The target is the molybdopterin synthase sulfur carrier subunit from Desulfobacterales: MAIVLFAGELRKLVNGRDEVRISAGDIQACINILAKTYPRVKKTVYDKNGELSDSINIYINGDNIRGLNGISSTLRETDEVNIMSGFAAG

The starting design is a 93-residue minibinder: SGRFTRAELEEMLELAKALMRALKAGSSLSSLLEIIREARRKAKNPELKRELQKLEDALEVLERAKNPEDARQVIQDYFAQFYEFAERELRKQ

The two are predicted to dock like this:
Amino acid sequence: MAIVLFAGELRKLVNGRDEVRISAGDIQACINILAKTYPRVKKTVYDKNGELSDSINIYINGDNIRGLNGISSTLRETDEVNIMSGFAAG
Amino acid sequence: SGRFTRAELEEMLELAKALMRALKAGSSLSSLLEIIREARRKAKNPELKRELQKLEDALEVLERAKNPEDARQVIQDYFAQFYEFAERELRKQ
Repeated sequence: MAIVLFAGELRKLVNGRDEVRISAGDIQACINILAKTYPRVKKTVYDKNGELSDSINIYINGDNIRGLNGISSTLRETDEVNIMSGFAAG
Repeated sequence: SGRFTRAELEEMLELAKALMRALKAGSSLSSLLEIIREARRKAKNPELKRELQKLEDALEVLERAKNPEDARQVIQDYFAQFYEFAERELRKQ
């Protein structure tokens, strides 16, 4: 299973867990699986059009998915996924 | 806003300026992290500590980024957003 880590305040989306293990073929499938247990994940990661929110960066083994295939980027069983937000404005 | 005092917001602005200057000067992510960690250790307001922890967590992810130009751009955007937040909150005072 790939290891999914949420940075900082985003850990609240997964009830403060240090990591979540997901078996999925790409990032979109990974987010869909996460959302079954953690409903706020989709609302945070996707914008109103279903695209990756401009305020979210996702890294697969240190590679930003915006430089890969975005949410269609391939995910393997040994991958580490880091999800982080920009600094939220009040 | 009631989350931060004027003095705390002014400190946040000065920290943001210092971080952006250090980034422009070519400081390493480790150096930027240490600046943020020191500020977090010194902060007494739990809300300020929490905001600074968000900066630390973000930079820790970016230390492992494989594309230095992407990492630099994400950090630059992050610090600018931090500055803009503090400035906006100060105008509400």

The site spans the target's strand residues Tyr59, Glu80, Asn82 and Met84, a patch from Ala7 to Glu9, a loop from Asn61 to Asn64, and the C-terminal tail containing Phe87. The binder meets it with its third and fourth helices and the loop between them. All structures here are computed, and every shift in binding is a prediction, with no measurement behind it. Each round mutates the incumbent, the best design so far, and is judged against it.

Round 1 pairs Arg50→Glu in the third helix with Gln81→Val in the fourth, and predicted binding is reduced. Arg50 had formed a salt bridge with the target's Glu9, near Lys12, while Gln81 hydrogen-bonded to the backbone of the target's Phe87. The variant cannot be placed reliably. Glutamate could repel Glu9, and valine has no side-chain group for hydrogen bonding, so either mutation might be responsible.

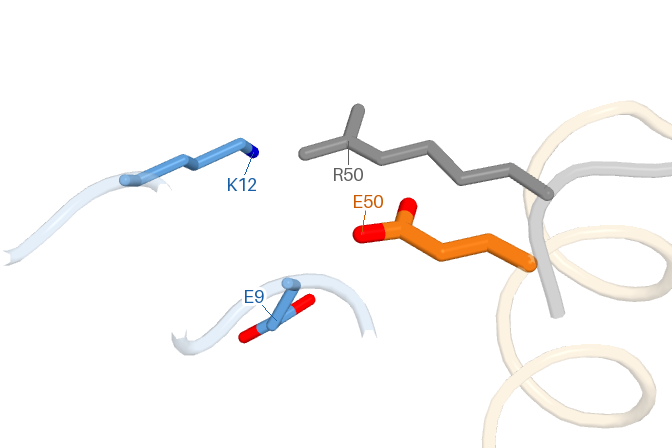
Arg50→Glu beside the target's Glu9 and Lys12, with the old side chain gray, the new one orange and target residues blue. The close-ups each come from a single predicted structure, whose polar contacts are dashed; the text follows the consensus of the predictions, so the two can differ.

Round 2 tries Tyr78→Gln in the fourth helix, and predicted affinity is far lower. The tyrosine lay against the target's Met84, Gly86 and Phe87, and without it the binder has no dependable position. Losing a broad aromatic surface may be more than this particular design can absorb.

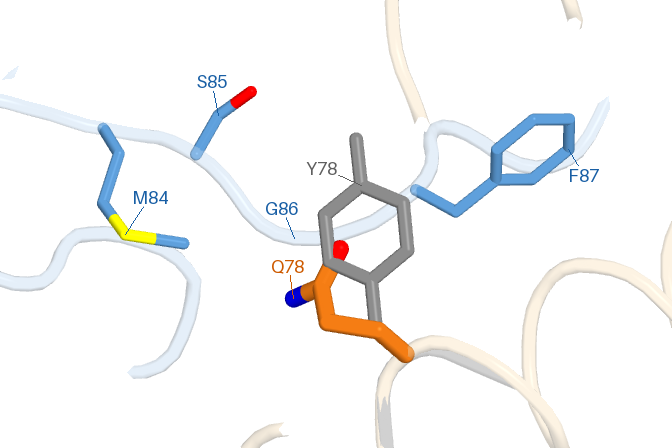
Tyr78→Gln overlaid on the earlier pose, with the target's Met84 through Phe87.

In round 3, Gln81→Phe scores far below the incumbent. An aromatic ring might seem a natural partner for the target's Phe87, but glutamine was bonding to that residue's backbone, which a phenyl ring cannot do. No convincing complex emerges, so the lost polar group and the added bulk are both suspects.

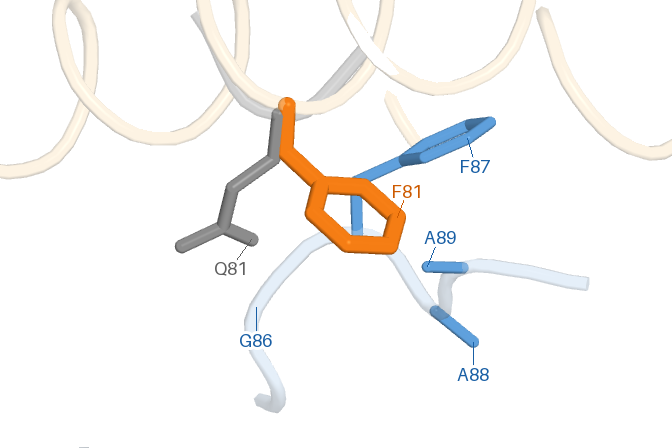
Gln81→Phe overlaid on the earlier pose, with the target's Gly86 through Ala89.

With Asp57→Met in round 4, predicted binding is essentially unchanged. From the third helix, aspartate touched the target's Ala7 and Gly8, while methionine touches only Ala7. Elsewhere, the binder's Met12 reaches Phe87, its Ala58 meets Met84 and its Lys54 bonds to the Gly86 backbone, but Gln81 loses its hydrogen bond. These changes may cancel out, and the starting design stays.

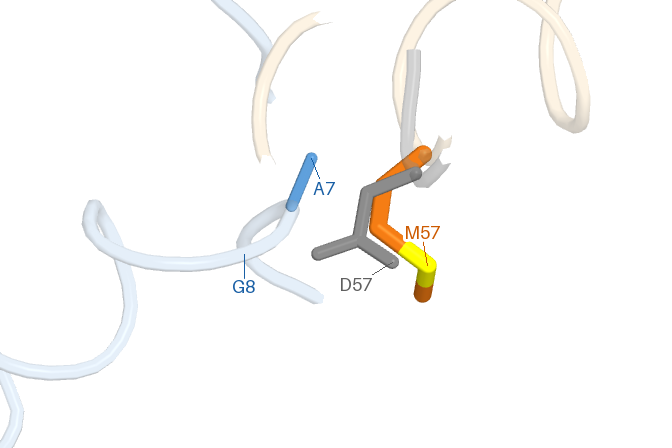
Asp57→Met next to the target's Ala7 and Gly8.

Round 5 makes Arg64→Lys, also in the third helix, and predicted binding is improved. Both side chains form a salt bridge with the target's Glu80, so the contacts do not explain the gain. Lysine's smaller charged tip may simply fit more easily. This variant becomes the incumbent.

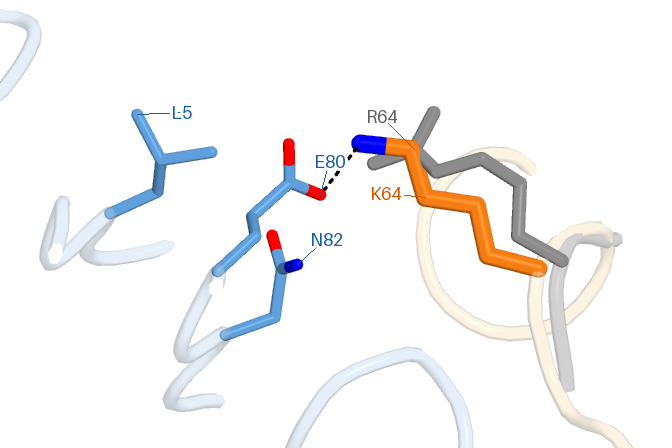
Arg64→Lys with the target's Leu5, Glu80 and Asn82.

Round 6 returns to Tyr78→Gln, now alongside Lys64, and predicted affinity stays about level. Where tyrosine rested on the target's Met84, Gly86 and Phe87, glutamine keeps touching Gly86 and hydrogen-bonds to the backbone of Ser85 and Phe87. Polar contacts appear to compensate for the ring. The mutation is not kept, but the contrast with round 2 shows how much an outcome can depend on the rest of the design.

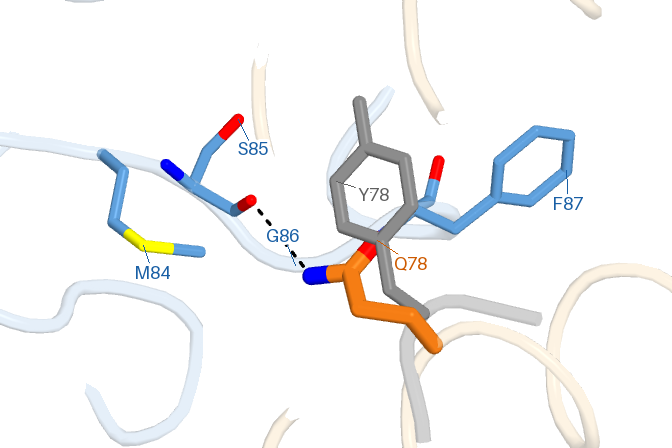
Tyr78→Gln beside the target's Met84, Ser85, Gly86 and Phe87.

Asp57→Asn, in round 7, leaves predicted binding sharply reduced. In the incumbent, aspartate sits against the target's Gly8, which asparagine only grazes. Losing the negative charge is a tempting explanation, but uncharged methionine was tolerated here in the starting design. So small a change in contact leaves the size of the drop unexplained.

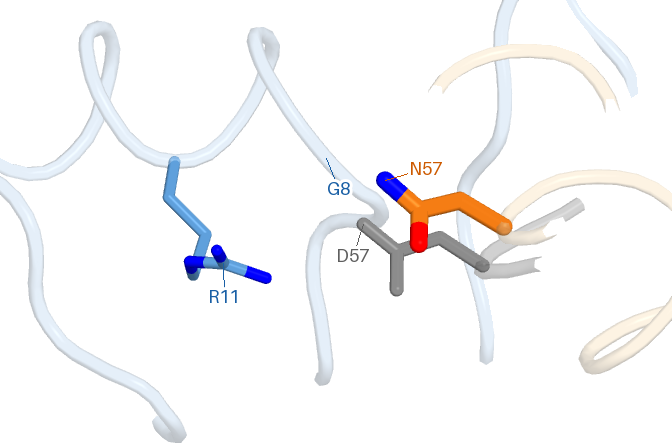
Asp57→Asn near the target's Gly8 and Arg11.

Round 8 combines Arg50→Gln and Glu51→Tyr in the third helix, and the pair scores below the incumbent. Arg50 by now only brushes the target's Glu9, as does glutamine, and tyrosine touches Phe87 just as glutamate did. Meanwhile, the binder's Tyr78 gains contact with the target's Ser85, and its Phe85 loses Phe87. Disturbed packing around the tail could be the cost, though it cannot be assigned to either mutation.

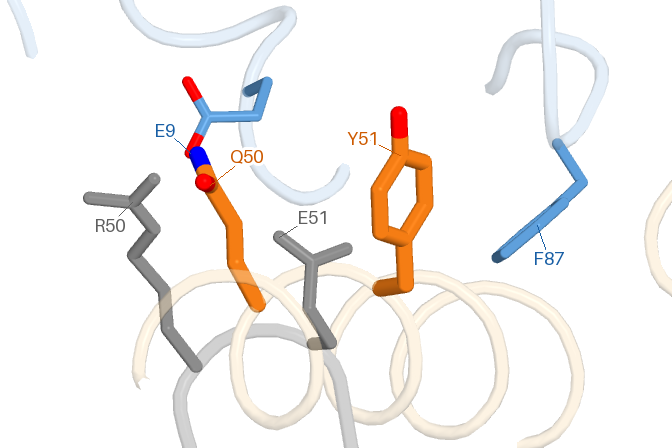
Arg50→Gln and Glu51→Tyr with the target's Glu9 and Phe87.

Round 9 tests Gln81→Arg, and predicted affinity is much lower. Arginine lies against the target's Phe87 without making glutamine's backbone hydrogen bond. The binder's Lys54 and Leu55 both lose Phe87, although its Arg50 and Ala58 gain contact with Glu9 and Met84. Together with the phenylalanine result, this suggests that larger side chains at position 81 upset the way the tail is held.

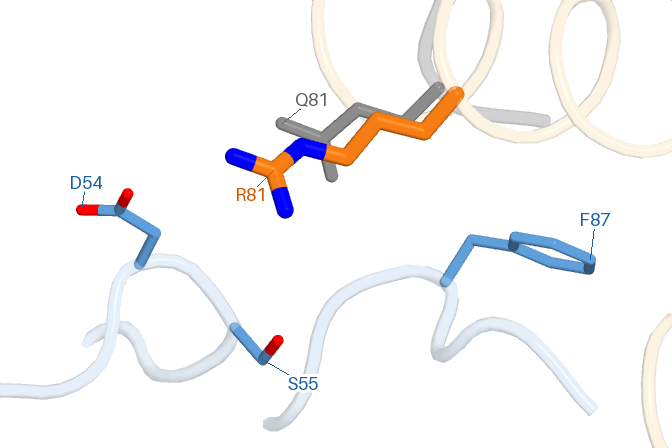
Gln81→Arg near the target's Asp54, Ser55 and Phe87, with the old binder overlaid on the new pose.

In round 10, Phe85→Asp in the fourth helix lands far below the incumbent's score. The binder's Phe85 was part of the greasy surface around the target's Phe87, and the variant's placement is uncertain. A short, charged side chain that prefers water is probably a poor substitute for an aromatic neighbor.

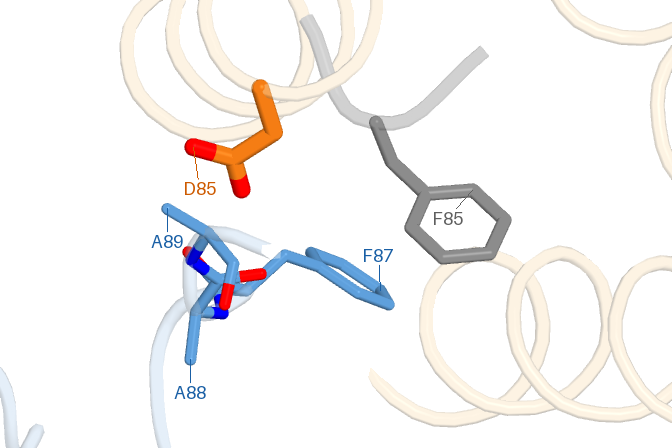
Phe85→Asp with the target's Phe87, Ala88 and Ala89.

Round 11 brings Arg50→Leu, and predicted binding is about the same. Arginine's faint contact with the target's Glu9 gives way to no consistent contact at all. The salt bridge seen at the start had already faded, so there was apparently little to lose. Arg50 stays.

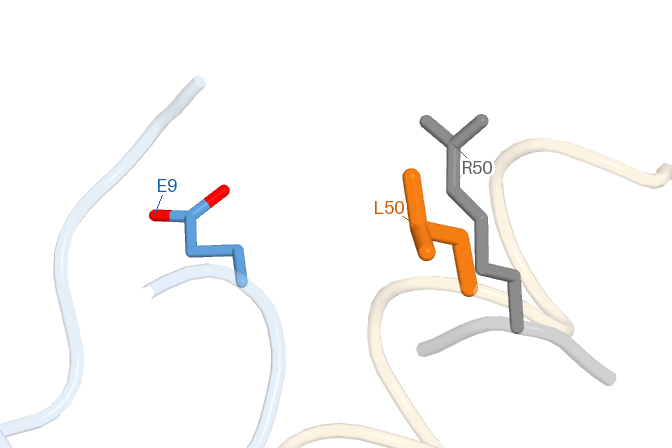
Arg50→Leu near the target's Glu9.

Round 12 joins Tyr78→Met with Phe85→Leu, and predicted binding is greatly reduced. Both original rings touched the target's Phe87, with Tyr78 also covering Met84 and Gly86. The replacements are hydrophobic, yet no trustworthy binding arrangement is found. Shape may matter as well as greasiness, though the pair does not reveal which ring is missed more.

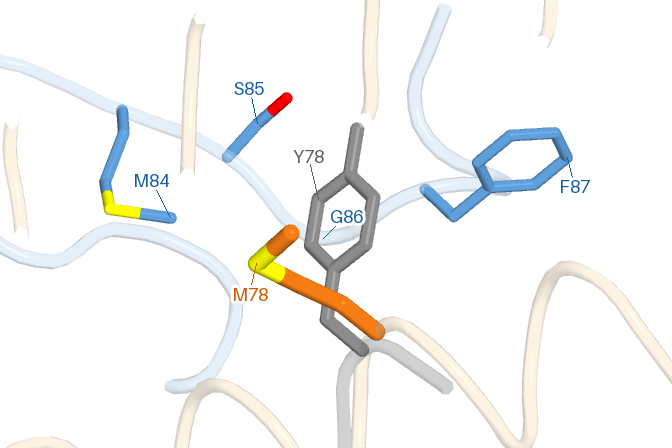
Tyr78→Met overlaid on the earlier pose, with the target's Met84 through Phe87.

After Arg88→Lys in round 13, predicted affinity is roughly unchanged. Neither side chain at this fourth-helix position makes lasting contact with the target, and the swap preserves the charge, so little effect would be expected. The mutation is not retained.

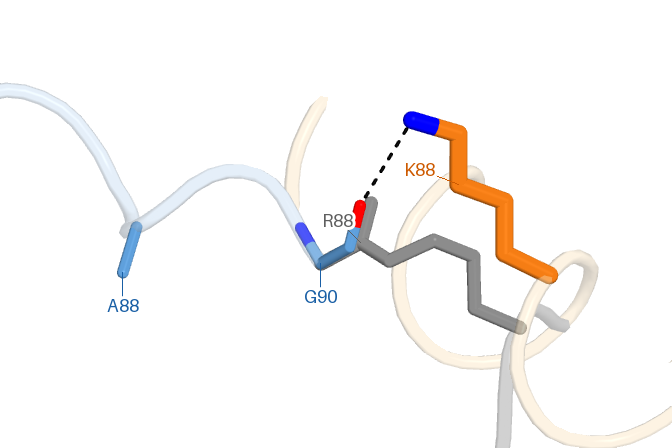
The binder's Arg88→Lys with the target's Ala88 and Gly90.

Round 14 couples Asn67→Ser, in the loop between the two helices, with Tyr78→Gln, and predicted binding is greatly improved. Asn67 only skimmed the target's Gly62, and serine has no regular partner, but the binder as a whole shifts. Gln78 still touches Met84 and now hydrogen-bonds to the target's Asn57 and Tyr59, in place of tyrosine's contacts with Gly86 and Phe87. The binder's Lys54 gains Ser85 and a hydrogen bond to the Gly86 backbone, and its Asp57 gains Ala7. Its Val61 and Leu62 leave Tyr59, and Val61 also leaves Met84.

Tyr78→Gln alone made little difference to this same incumbent in round 6, so the gain appears to need Ser67. Perhaps the altered loop favors a position in which glutamine's amide finds better partners. Ser67 is not tested alone, however, so its independent effect is unknown. Both mutations enter the new incumbent.

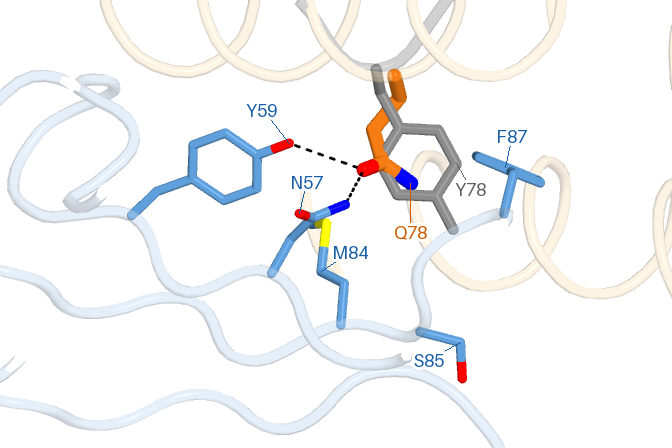
Tyr78→Gln with the target's Asn57, Tyr59, Met84, Ser85 and Phe87, with the old binder overlaid on the new pose.

Round 15 introduces Gln73→Lys in the fourth helix and leaves predicted binding virtually unchanged. Glutamine touched the target's Gly62 and hydrogen-bonded to Asp63. Lysine keeps Gly62, forms a salt bridge with Asp63 and bonds to the Asn61 backbone. The charges are complementary, but water may compete for these groups enough to erase any advantage. Gln73 remains.

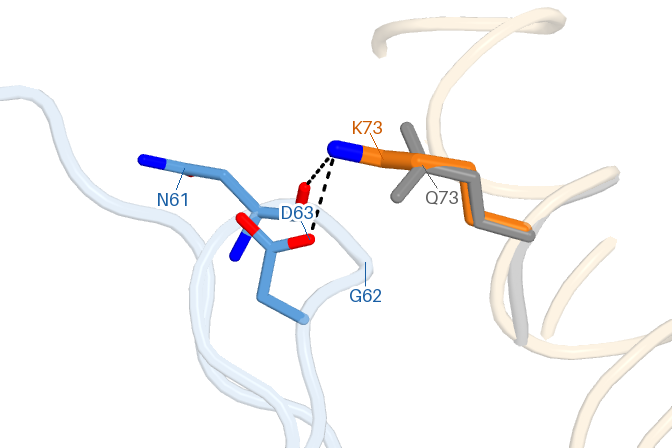
Gln73→Lys beside the target's Asn61, Gly62 and Asp63.

In round 16, Asp70→Ser scores about level with the incumbent. Both residues touch the target's Asn61 from the fourth helix, and serine adds a hydrogen bond to its backbone. The position does not seem to need a negative charge, but the new bond brings no clear benefit, and Asp70 stays.

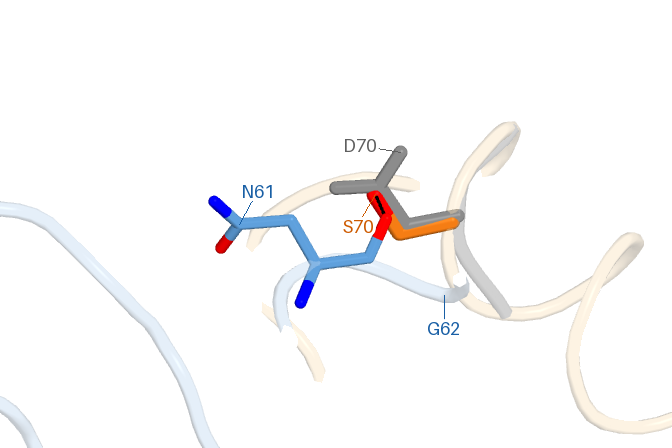
Asp70→Ser next to the target's Asn61 and Gly62.

Round 17 applies Lys66→Arg in the connecting loop together with Gln73→Lys, and predicted affinity is much the same. Lys66 bonded to the target's Glu80 through its own backbone. Arginine keeps that bond, adds a salt bridge to Glu80, rests against it and Ile3, and bonds to the backbone of the target's Thr78. Lys73 repeats its contacts from round 15, and the binder's Arg88 bonds to the Phe87 backbone. Despite the richer network, the pair is not carried forward.

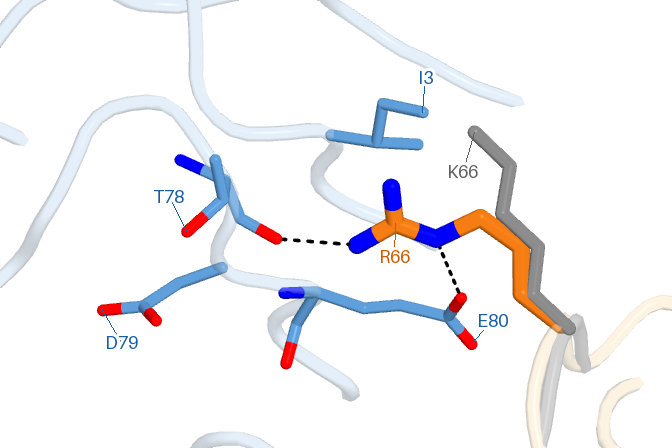
Lys66→Arg with the target's Ile3, Thr78, Asp79 and Glu80.

Round 18 takes Lys66→Arg alone, and predicted binding is again effectively unchanged. Arginine keeps lysine's backbone bond and makes the same extra contacts with the target's Ile3, Thr78 and Glu80. This argues against a gain and a loss having cancelled in round 17. Pinning down a flexible side chain may cost about as much as its contacts return, and Lys66 stays.

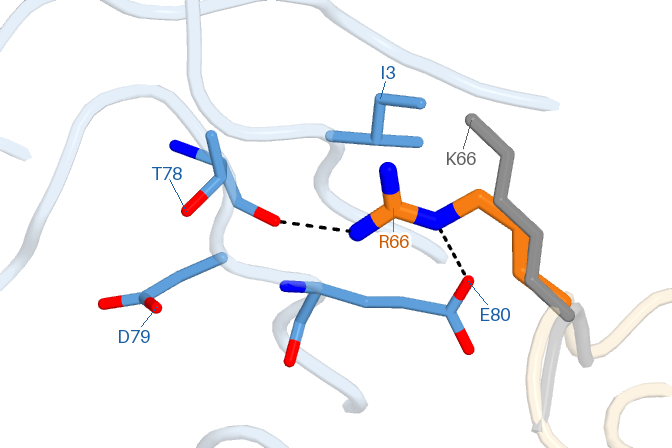
Lys66→Arg on its own, near the target's Ile3, Thr78, Asp79 and Glu80.

The best design overall comes from round 14 and carries Arg64→Lys, Asn67→Ser and Tyr78→Gln. Its interface is modelled with confidence, and its predicted affinity is far higher than the starting design's. Its sequence is: SGRFTRAELEEMLELAKALMRALKAGSSLSSLLEIIREARRKAKNPELKRELQKLEDALEVLEKAKSPEDARQVIQDQFAQFYEFAERELRKQ

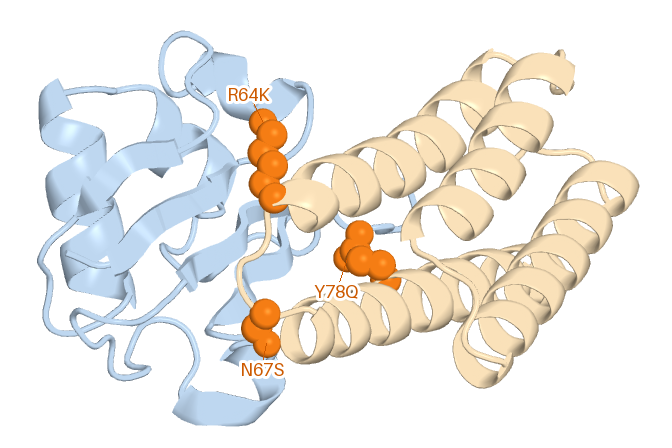
The final complex, with the target pale blue, the binder pale orange and the side chains that differ from the start as orange spheres.

The predictions favor a binder that surrounds the target's Phe87 with nonpolar surface, supplied here by Leu55, Phe82, Phe85 and probably the hydrocarbon stretch of Lys54. The binder's small Ala58 and Val74 cover the target's Met84, while its Asp57 and Val61 sit against Ala7. Beside this packing, they favor neutral amides at binder positions 78 and 81, with Gln78 bonding to the target's Asn57 and Tyr59 and Gln81 to Asn57. The binder's Asp77 extends that network to the target's Tyr59 and Asn64. Gln78 is favored in company with Ser67, and lysine is preferred to arginine at position 64, where it ends up paired with the target's Asp18.

The predictions argue against phenylalanine or arginine at binder position 81, aspartate at 85, asparagine at 57, and exchanging both rings at 78 and 85 for methionine and leucine. Extra polar contacts from positions 66, 70 and 73 are tolerated but bring no clear predicted gain. What this target appears to reward is a well-enclosed Phe87, with hydrogen-bonding side chains lined up on its Asn57 and Tyr59.